Nanobody recognition of a Fusobacterium phage head closure protein

A tryptophan, its broad indole ring projecting from a strand, is the most distinctive residue of the site examined here. It belongs to a phage head closure protein from Fusobacterium, of which the sequence shown may be a single domain. The binder is a nanobody of 117 residues. All structures, and all gains, losses and ties, are computed rather than measured.

Target sequence: MNLISKMNNRIEIWRNARVDTDLGVTIEPKLLKKVWADVIPQQSGNVTNEAGNTISNTTKFRIKIRKTDIKADDFLLIAGLRYDIEYIIPDFNKNAYLDIAAVLKGE

Starting nanobody: EVQLVESGGGLVQPGGSLRLSCVGSGRLSRYVFVGWYRQAPGQEPEFLARILNNGDIDYADSVKGRFTISRDLAKSTVYLQMDYLKPEDTAVYYCNALDRRTSRIAWGQGTQVTVSS

Predicted complex (target, then binder):
Amino acid sequence: MNLISKMNNRIEIWRNARVDTDLGVTIEPKLLKKVWADVIPQQSGNVTNEAGNTISNTTKFRIKIRKTDIKADDFLLIAGLRYDIEYIIPDFNKNAYLDIAAVLKGE
Amino acid sequence: EVQLVESGGGLVQPGGSLRLSCVGSGRLSRYVFVGWYRQAPGQEPEFLARILNNGDIDYADSVKGRFTISRDLAKSTVYLQMDYLKPEDTAVYYCNALDRRTSRIAWGQGTQVTVSS
Repeated sequence: MNLISKMNNRIEIWRNARVDTDLGVTIEPKLLKKVWADVIPQQSGNVTNEAGNTISNTTKFRIKIRKTDIKADDFLLIAGLRYDIEYIIPDFNKNAYLDIAAVLKGE
Repeated sequence: EVQLVESGGGLVQPGGSLRLSCVGSGRLSRYVFVGWYRQAPGQEPEFLARILNNGDIDYADSVKGRFTISRDLAKSTVYLQMDYLKPEDTAVYYCNALDRRTSRIAWGQGTQVTVSS
């Protein structure tokens, strides 16, 4: 692992958003943007998908991105795996980055 | 009942080809995307490819040029054509999909691909 370059993961920020249709309003996941991120494992534990397969031995992650419009109700995809946001560490001082506590979901 | 079912895995010699199928219950428009992963023993899953509902396709750099994702909307099936297979491609291959209504990831059961002499 190159310790100098840590933002080498392309991740996606998704938001459940209102979609107007001819038949009314629905709520659907929408891709907001793709960003570069540092993805740091924080807590060991098995993550199991709905078929019973273990897809990861890490349950919690710290995700560092450049400051952007992201909300705690958003979810992340990293290589198609869903991560839910536990909290976003507020930007104190003139920090150009956000730290996100995230949990890898099996579904 | 399983929402996604993979098939087409098996034993193949290096340099060979396989086509995997992922069959969903209902129409593919139910899903925002359908994608393929693989996982070798003791390793984390690796993203391979996905096809979005609008037809856009993403590939991982590691398989670009060797793997091709496609779909048949009438059969509610997503395919992964794998060419020039190497022993390093040995893994369990999974499809998954983002359900449009629930925002949850649905997973298939996996199909074993073994590339060996």

Residues are numbered sequentially along each chain, not by an antibody scheme. Initially, the binder's Val32, Phe33 and Leu98 gather around that tryptophan, the target's Trp14. Binder Arg50 and Arg100 form salt bridges with target Glu12 and Glu28, while the nanobody framework lies against target loops around Asn53 and Gly80. Each candidate carries changes to the binder and is compared with the parent, the best design up to that point.

1. Changing phenylalanine 33 to glutamine and aspartate 58 to glutamine makes the modelled interaction much weaker. In the parent, Phe33 of CDR1 packs against target Trp14 and Leu77, and Asp58 of CDR2 lies near the like charge of target Glu12. The candidate cannot be placed reliably. Losing the ring may cost more than relieving the repulsion gains, but the changes are not separated.

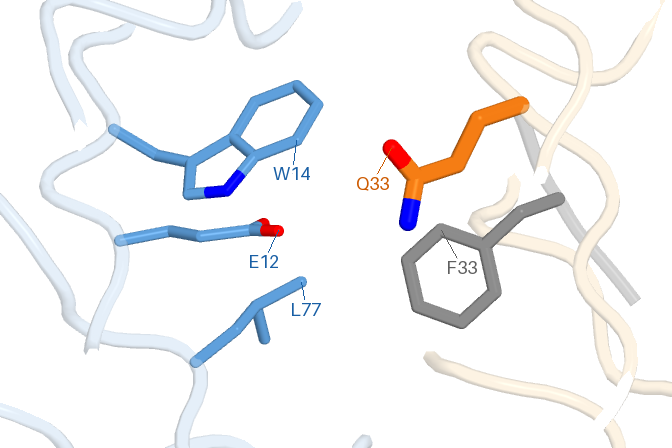
Phenylalanine 33 to glutamine near target Glu12, Trp14 and Leu77, with the old side chain gray, the new one orange and target residues blue. Each close-up shows one of several predicted models, with close polar atoms joined by dashes; the description keeps to bonds found in a majority of the models.

2. Aspartate 58 to threonine, with arginine 100 to glutamine, is computed to be strongly unfavorable. Arg100 of CDR3 rests on target Glu28 and forms a salt bridge with it, which neutral glutamine cannot do. With no dependable model of the complex, neither lost charge can be singled out.

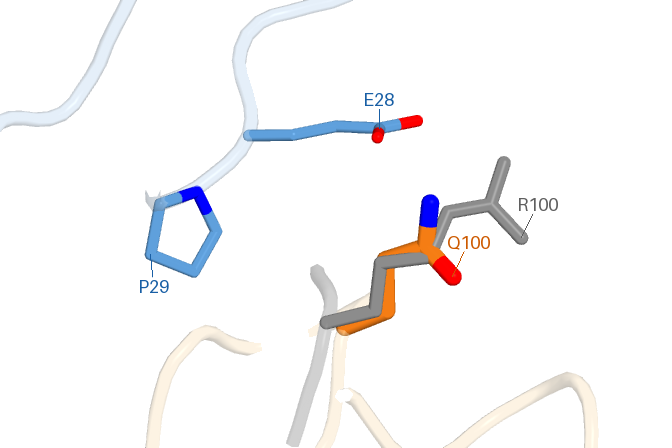
Arginine 100 to glutamine beside target Glu28 and Pro29, with the candidate laid onto the parent's pose.

3. With serine 103 changed to asparagine, the modelled interaction gets stronger. This CDR3 serine hydrogen-bonds to target Asn16, touches Pro29 and makes a backbone hydrogen bond to Arg82; asparagine instead lies against target Arg82 and Lys105. The pose shifts, bringing binder Arg50, Leu98 and Trp107 onto target Trp14, Phe75 and Gly80 respectively, while binder Val32 leaves Trp14. The gain may reflect this resettling as much as the amide itself. The candidate becomes the parent.

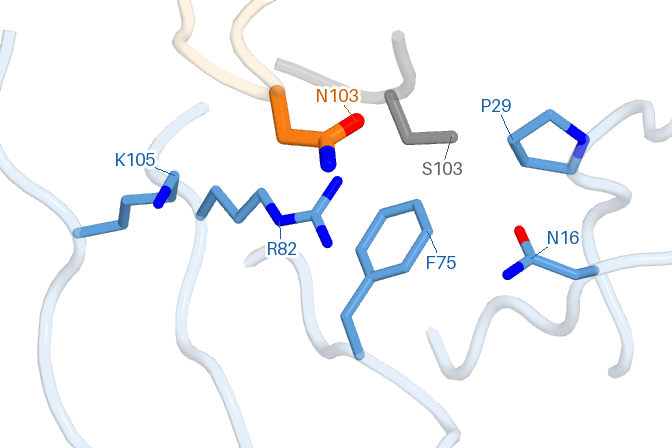
Serine 103 to asparagine among target Asn16, Pro29, Phe75, Arg82 and Lys105.

4. Phenylalanine 33 to leucine leaves the modelled interaction far weaker. No trustworthy pose emerges, and here a single change is responsible. Leucine is still hydrophobic, which suggests that target Trp14 and Leu77 are better matched by a flat aromatic ring than by a branched aliphatic group.

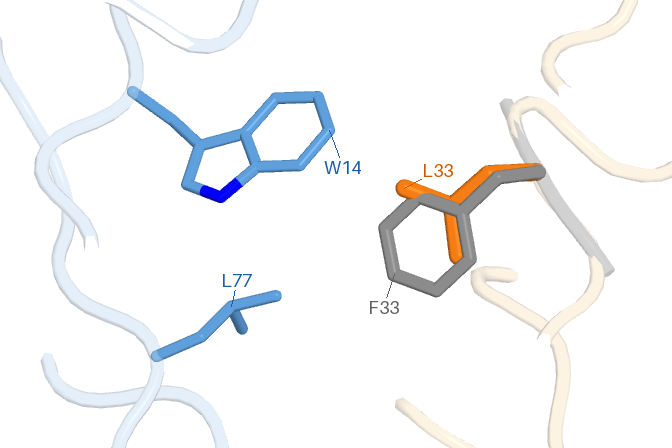
Phenylalanine 33 to leucine by target Trp14 and Leu77, with the candidate superposed on the parent's pose.

5. Asparagine 103 to glycine, together with arginine 104 to aspartate, is computed to be favorable. Glycine gives up the packing on target Arg82 and Lys105 but restores the backbone hydrogen bond to Arg82. Arg104 had hydrogen-bonded to the target backbone at Gly106 and Glu107; aspartate instead forms a salt bridge with target Lys105. An acid plausibly suits this basic neighborhood. Binder Leu98 and Ile105 also gain packing on target Pro29 and Leu77 respectively. Both changes are carried forward.

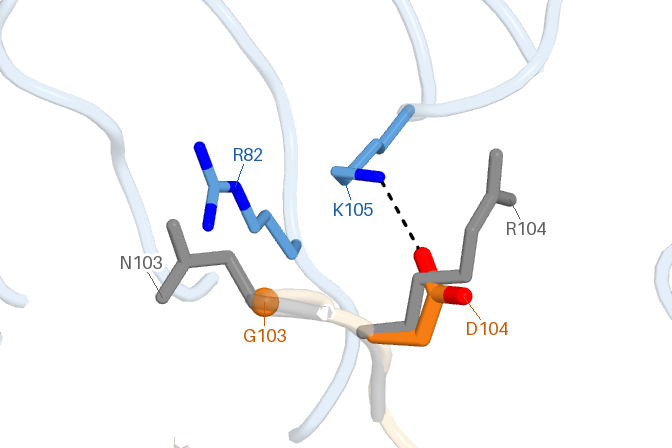
Arginine 104 to aspartate and asparagine 103 to glycine near target Arg82 and Lys105, with the old binder laid onto the new pose.

6. When aspartate 104 returns to arginine, the modelled interaction gets weaker. The salt bridge disappears, and arginine only grazes target Lys105 and Gly106. Binder Gln109 also loses a backbone hydrogen bond to target Asn53. This reversal isolates position 104 and supports a contribution from the aspartate, which is retained.

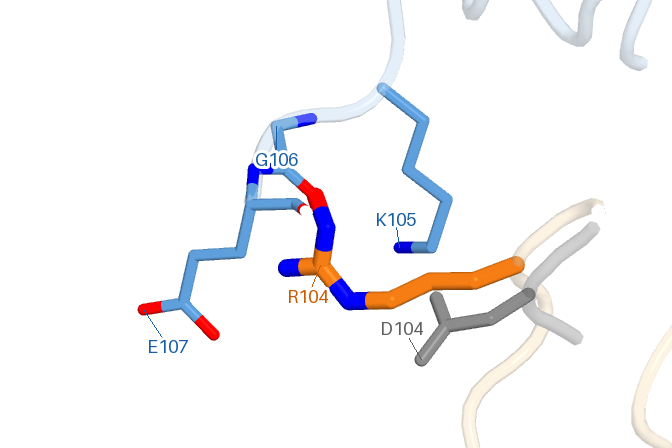
Aspartate 104 to arginine beside target Lys105, Gly106 and Glu107.

7. The pairing of aspartate 58 to glutamine with arginine 100 to lysine is computed to be highly unfavorable. In the current parent, Asp58 forms a salt bridge with target Lys34, as Arg100 does with target Glu28. Lysine keeps its position's charge whereas glutamine does not, making position 58 the likelier cause, although the complex is too uncertain to confirm this.

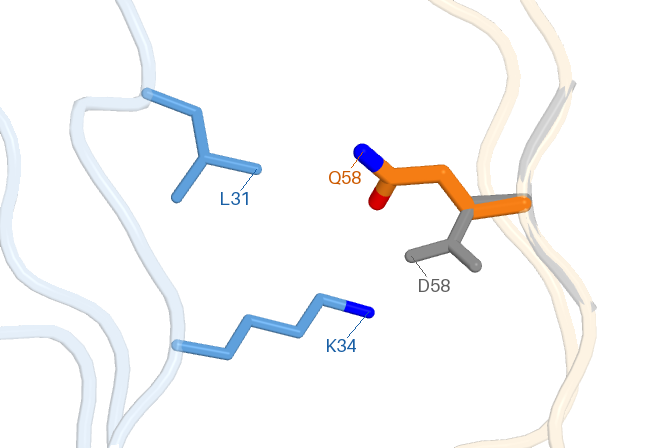
Aspartate 58 to glutamine near target Leu31 and Lys34, with the candidate placed in the parent's pose.

8. Aspartate 58 to tyrosine and asparagine 96 to leucine greatly weaken the modelled interaction. Tyrosine has no charge to offer target Lys34, and leucine cannot reproduce the hydrogen bond from Asn96, in CDR3, to the backbone of target Gly80. Either loss could explain why no convincing arrangement is found.

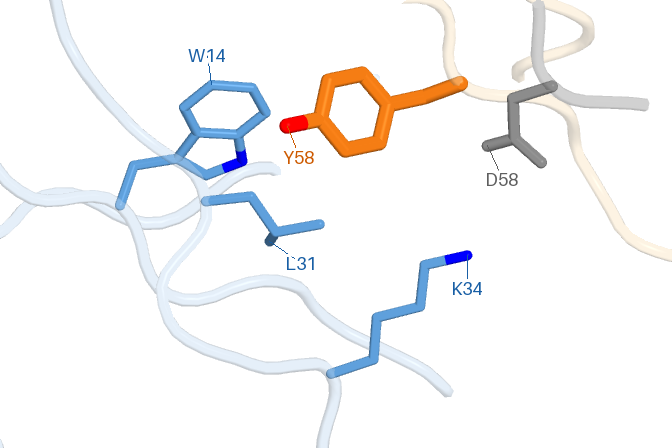
Aspartate 58 to tyrosine near target Trp14, Leu31 and Lys34.

9. Valine 32 to alanine, combined with glycine 103 to serine, is computed to be roughly neutral. Alanine in CDR1 still touches target Trp14 but no longer reaches Pro29. Serine keeps the backbone bond to target Arg82 and adds a hydrogen bond to Asn16 and packing on Pro29 and Phe75. Gains and losses may cancel, and the parent stands.

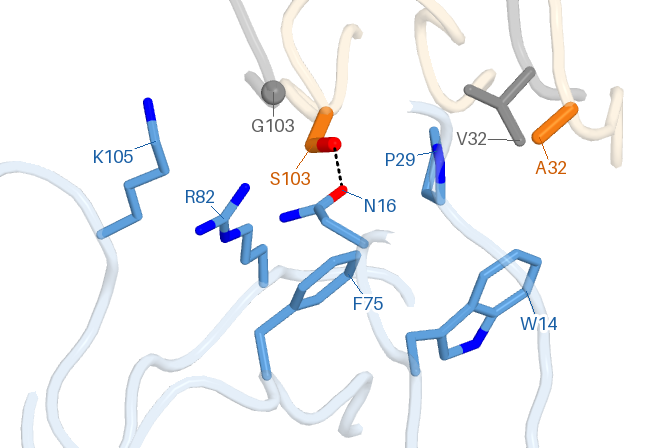
Glycine 103 to serine and valine 32 to alanine, with target Trp14, Asn16, Pro29, Phe75, Arg82 and Lys105.

10. After asparagine 96 is changed to leucine and isoleucine 105 to phenylalanine, the modelled interaction is much weaker. Leu96 loses the hydrogen bond to target Gly80 and scarcely meets the surface, while the new CDR3 phenylalanine lies on target Leu81 and Arg82 rather than Leu77. The pose shifts, and binder Tyr37 and Trp107 lose, respectively, packing and a hydrogen bond at Gly80. Disruption around this target loop is a likely cause, though neither change is isolated.

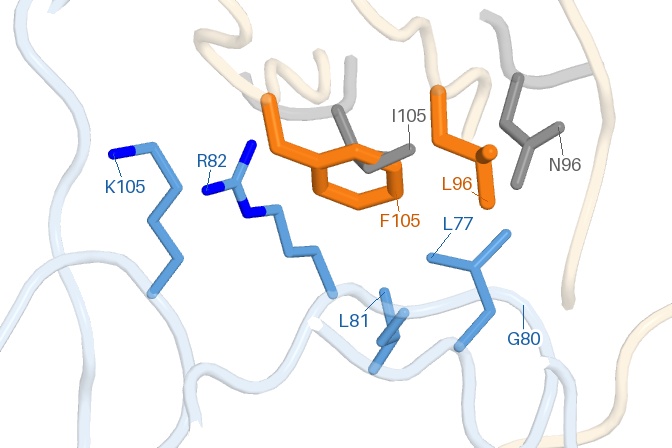
Isoleucine 105 to phenylalanine and asparagine 96 to leucine, with target Leu77, Gly80, Leu81, Arg82 and Lys105.

11. For valine 32 to isoleucine with aspartate 58 to serine, the computed effect is strongly unfavorable. The nanobody adopts a different pose, in which Ile32 touches target Trp14 but not Pro29. Ser58 has no salt bridge to target Lys34 and merely brushes target Arg82. The missing charge may have helped to orient the binder.

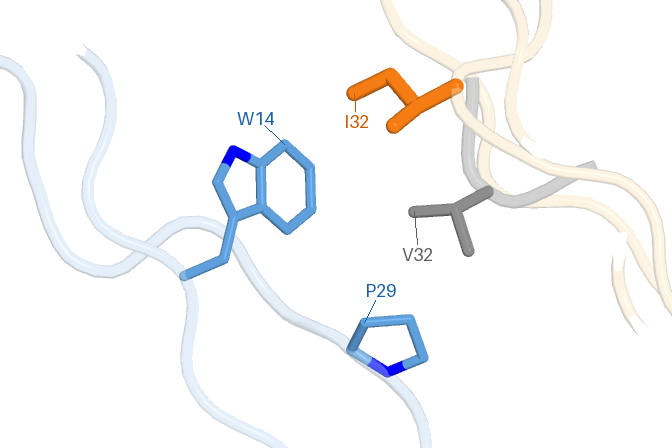
Valine 32 to isoleucine beside target Trp14 and Pro29.

12. Phenylalanine 33 to tryptophan and glycine 103 to arginine make the modelled interaction far weaker. The candidate has no well-defined placement, so explanations are tentative. The larger ring may crowd target Trp14 and Leu77, or arginine may bring unwelcome bulk and positive charge close to target Arg82 and Lys105.

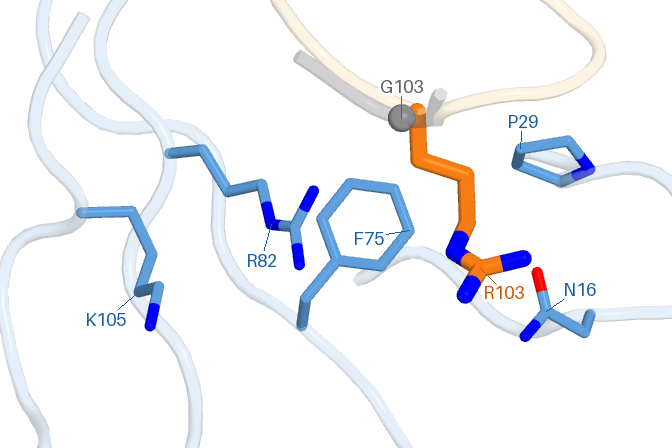
Glycine 103 to arginine among target Asn16, Pro29, Phe75, Arg82 and Lys105.

13. Changing valine 32 to isoleucine and phenylalanine 33 to tyrosine makes the modelled interaction stronger. The longer Ile32 keeps target Trp14 and Pro29 and also reaches Glu28, while Tyr33 stays on Trp14 but leaves Leu77. Binder Leu98 gains contact with Trp14, and binder Ile105 moves from target Leu77 to Leu81 and Arg82. Fuller packing around the tryptophan may explain the gain, which belongs to the pair. This candidate becomes the parent, and its tolerance of isoleucine points to Ser58 as the difficulty in candidate 11.

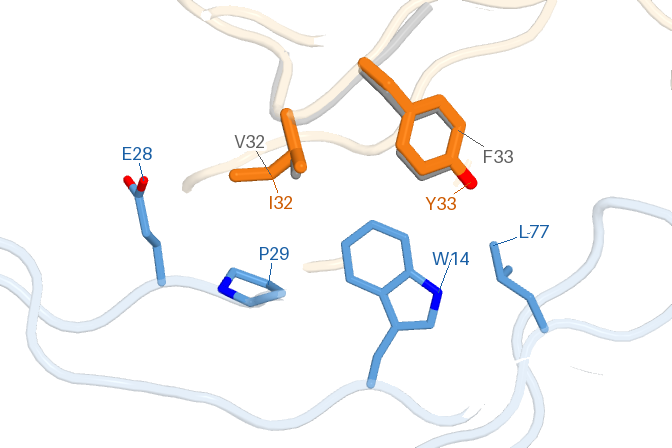
Valine 32 to isoleucine and phenylalanine 33 to tyrosine, with target Trp14, Glu28, Pro29 and Leu77.

14. Isoleucine 32 to phenylalanine, alongside aspartate 104 to glutamine, is computed to be very unfavorable. Phe32 retains target Glu28 and Pro29 but loses Trp14. Gln104 trades the salt bridge for packing on target Lys105 and Glu107 and a hydrogen bond to the Gly106 backbone. As the pose shifts, binder Tyr37 and Gln39 lose their hydrogen bonds to the target backbone at Gly80 and Ile55. Both the added bulk and the lost charge may contribute.

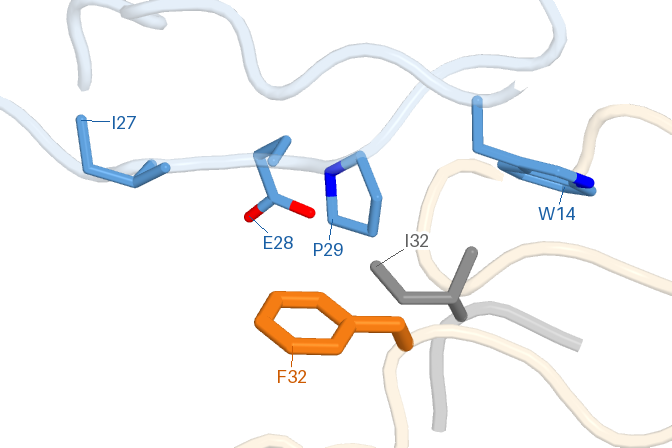
Isoleucine 32 to phenylalanine near target Trp14, Ile27, Glu28 and Pro29.

15. With tyrosine 33 changed to glutamate, the modelled interaction gets much weaker. A carboxylate replaces the ring that lay on target Trp14, and no credible complex results. Like the leucine result, this suggests a need for an aromatic face here.

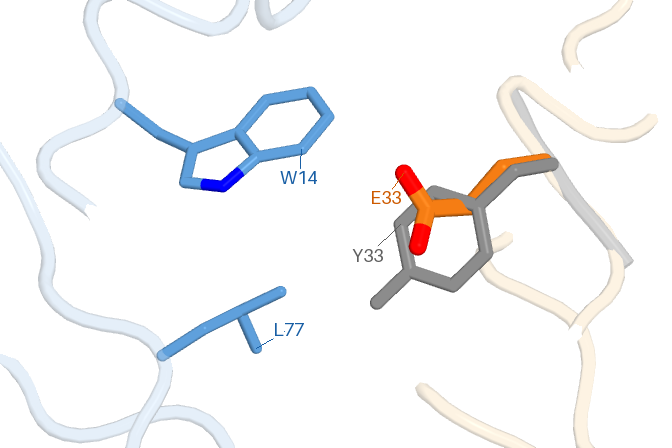
Tyrosine 33 to glutamate by target Trp14 and Leu77, with the candidate overlaid on the parent's pose.

16. Arginine 50 to tyrosine and arginine 100 to methionine are together computed to be strongly unfavorable. Arg50 of CDR2 forms a salt bridge with target Glu12, despite the nearby positive charge of target Lys34, whereas Arg100 now only packs against target Glu28. The lost bridge is thus the more obvious suspect, but the candidate's position is unresolved and its changes are not separated.

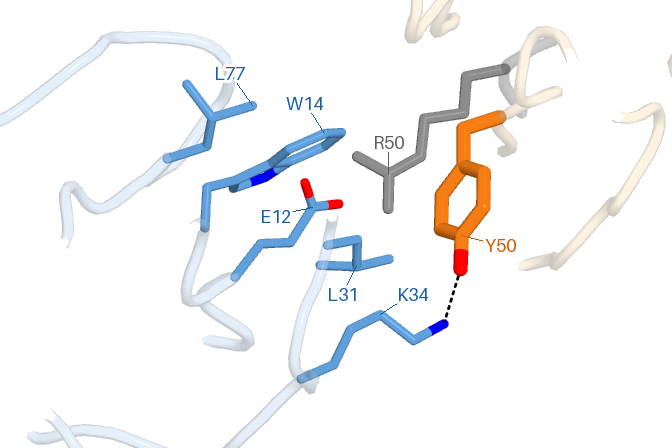
Arginine 50 to tyrosine among target Glu12, Trp14, Leu31, Lys34 and Leu77.

17. Aspartate 58 to glutamate leaves the modelled interaction essentially unchanged. The longer acid preserves the salt bridge to target Lys34 but approaches the like charge of target Glu12, and binder Ile105 loses contact with target Leu81. Charge appears to matter more than length here. The parent is retained.

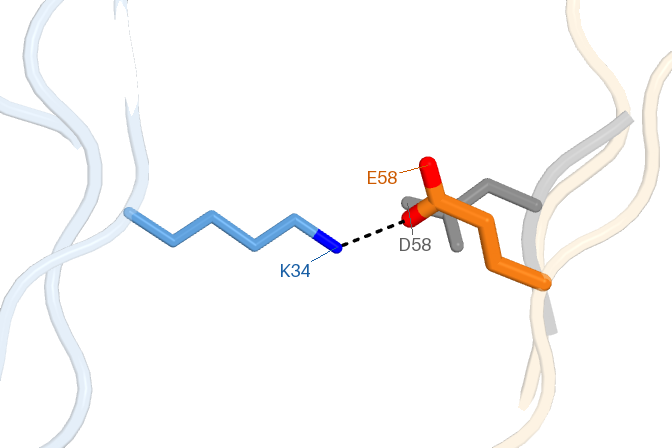
Aspartate 58 to glutamate beside target Lys34.

The best design overall is candidate 13, which differs from the start by Ile32, Tyr33, Gly103 and Asp104. Its predicted interaction is much stronger than that of the starting nanobody, and its interface is modelled with confidence.

Final nanobody: EVQLVESGGGLVQPGGSLRLSCVGSGRLSRYIYVGWYRQAPGQEPEFLARILNNGDIDYADSVKGRFTISRDLAKSTVYLQMDYLKPEDTAVYYCNALDRRTGDIAWGQGTQVTVSS

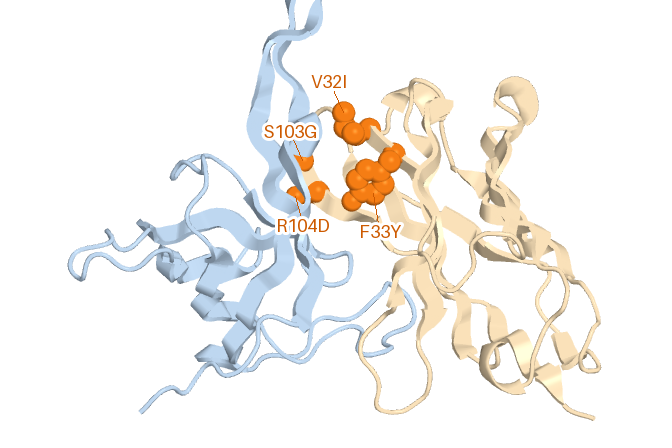
The whole final complex, with the target pale blue, the binder pale orange and side chains that differ from the start as orange spheres.

The predictions favor a binder that surrounds target Trp14 with phenylalanine or tyrosine at position 33, an aliphatic residue such as isoleucine at 32, and Leu98. They also favor complementary charges: aspartate at 104 for target Lys105, and either acid at 58 for target Lys34. Arg50 and Arg100, facing target Glu12 and Glu28, appear worth keeping, although neither is changed alone. Glycine or serine at 103 allows a backbone bond to target Arg82, while binder Tyr37, Asn96 and Trp107 hydrogen-bond to the backbone of target Gly80.

The clearest things to avoid, by these predictions, are a nonaromatic residue at 33 and a return to arginine at 104. Neutral residues at 58, leucine at 96, phenylalanine at 32 or 105, tryptophan at 33 and arginine at 103 also warrant caution, though the evidence against them comes only from paired changes.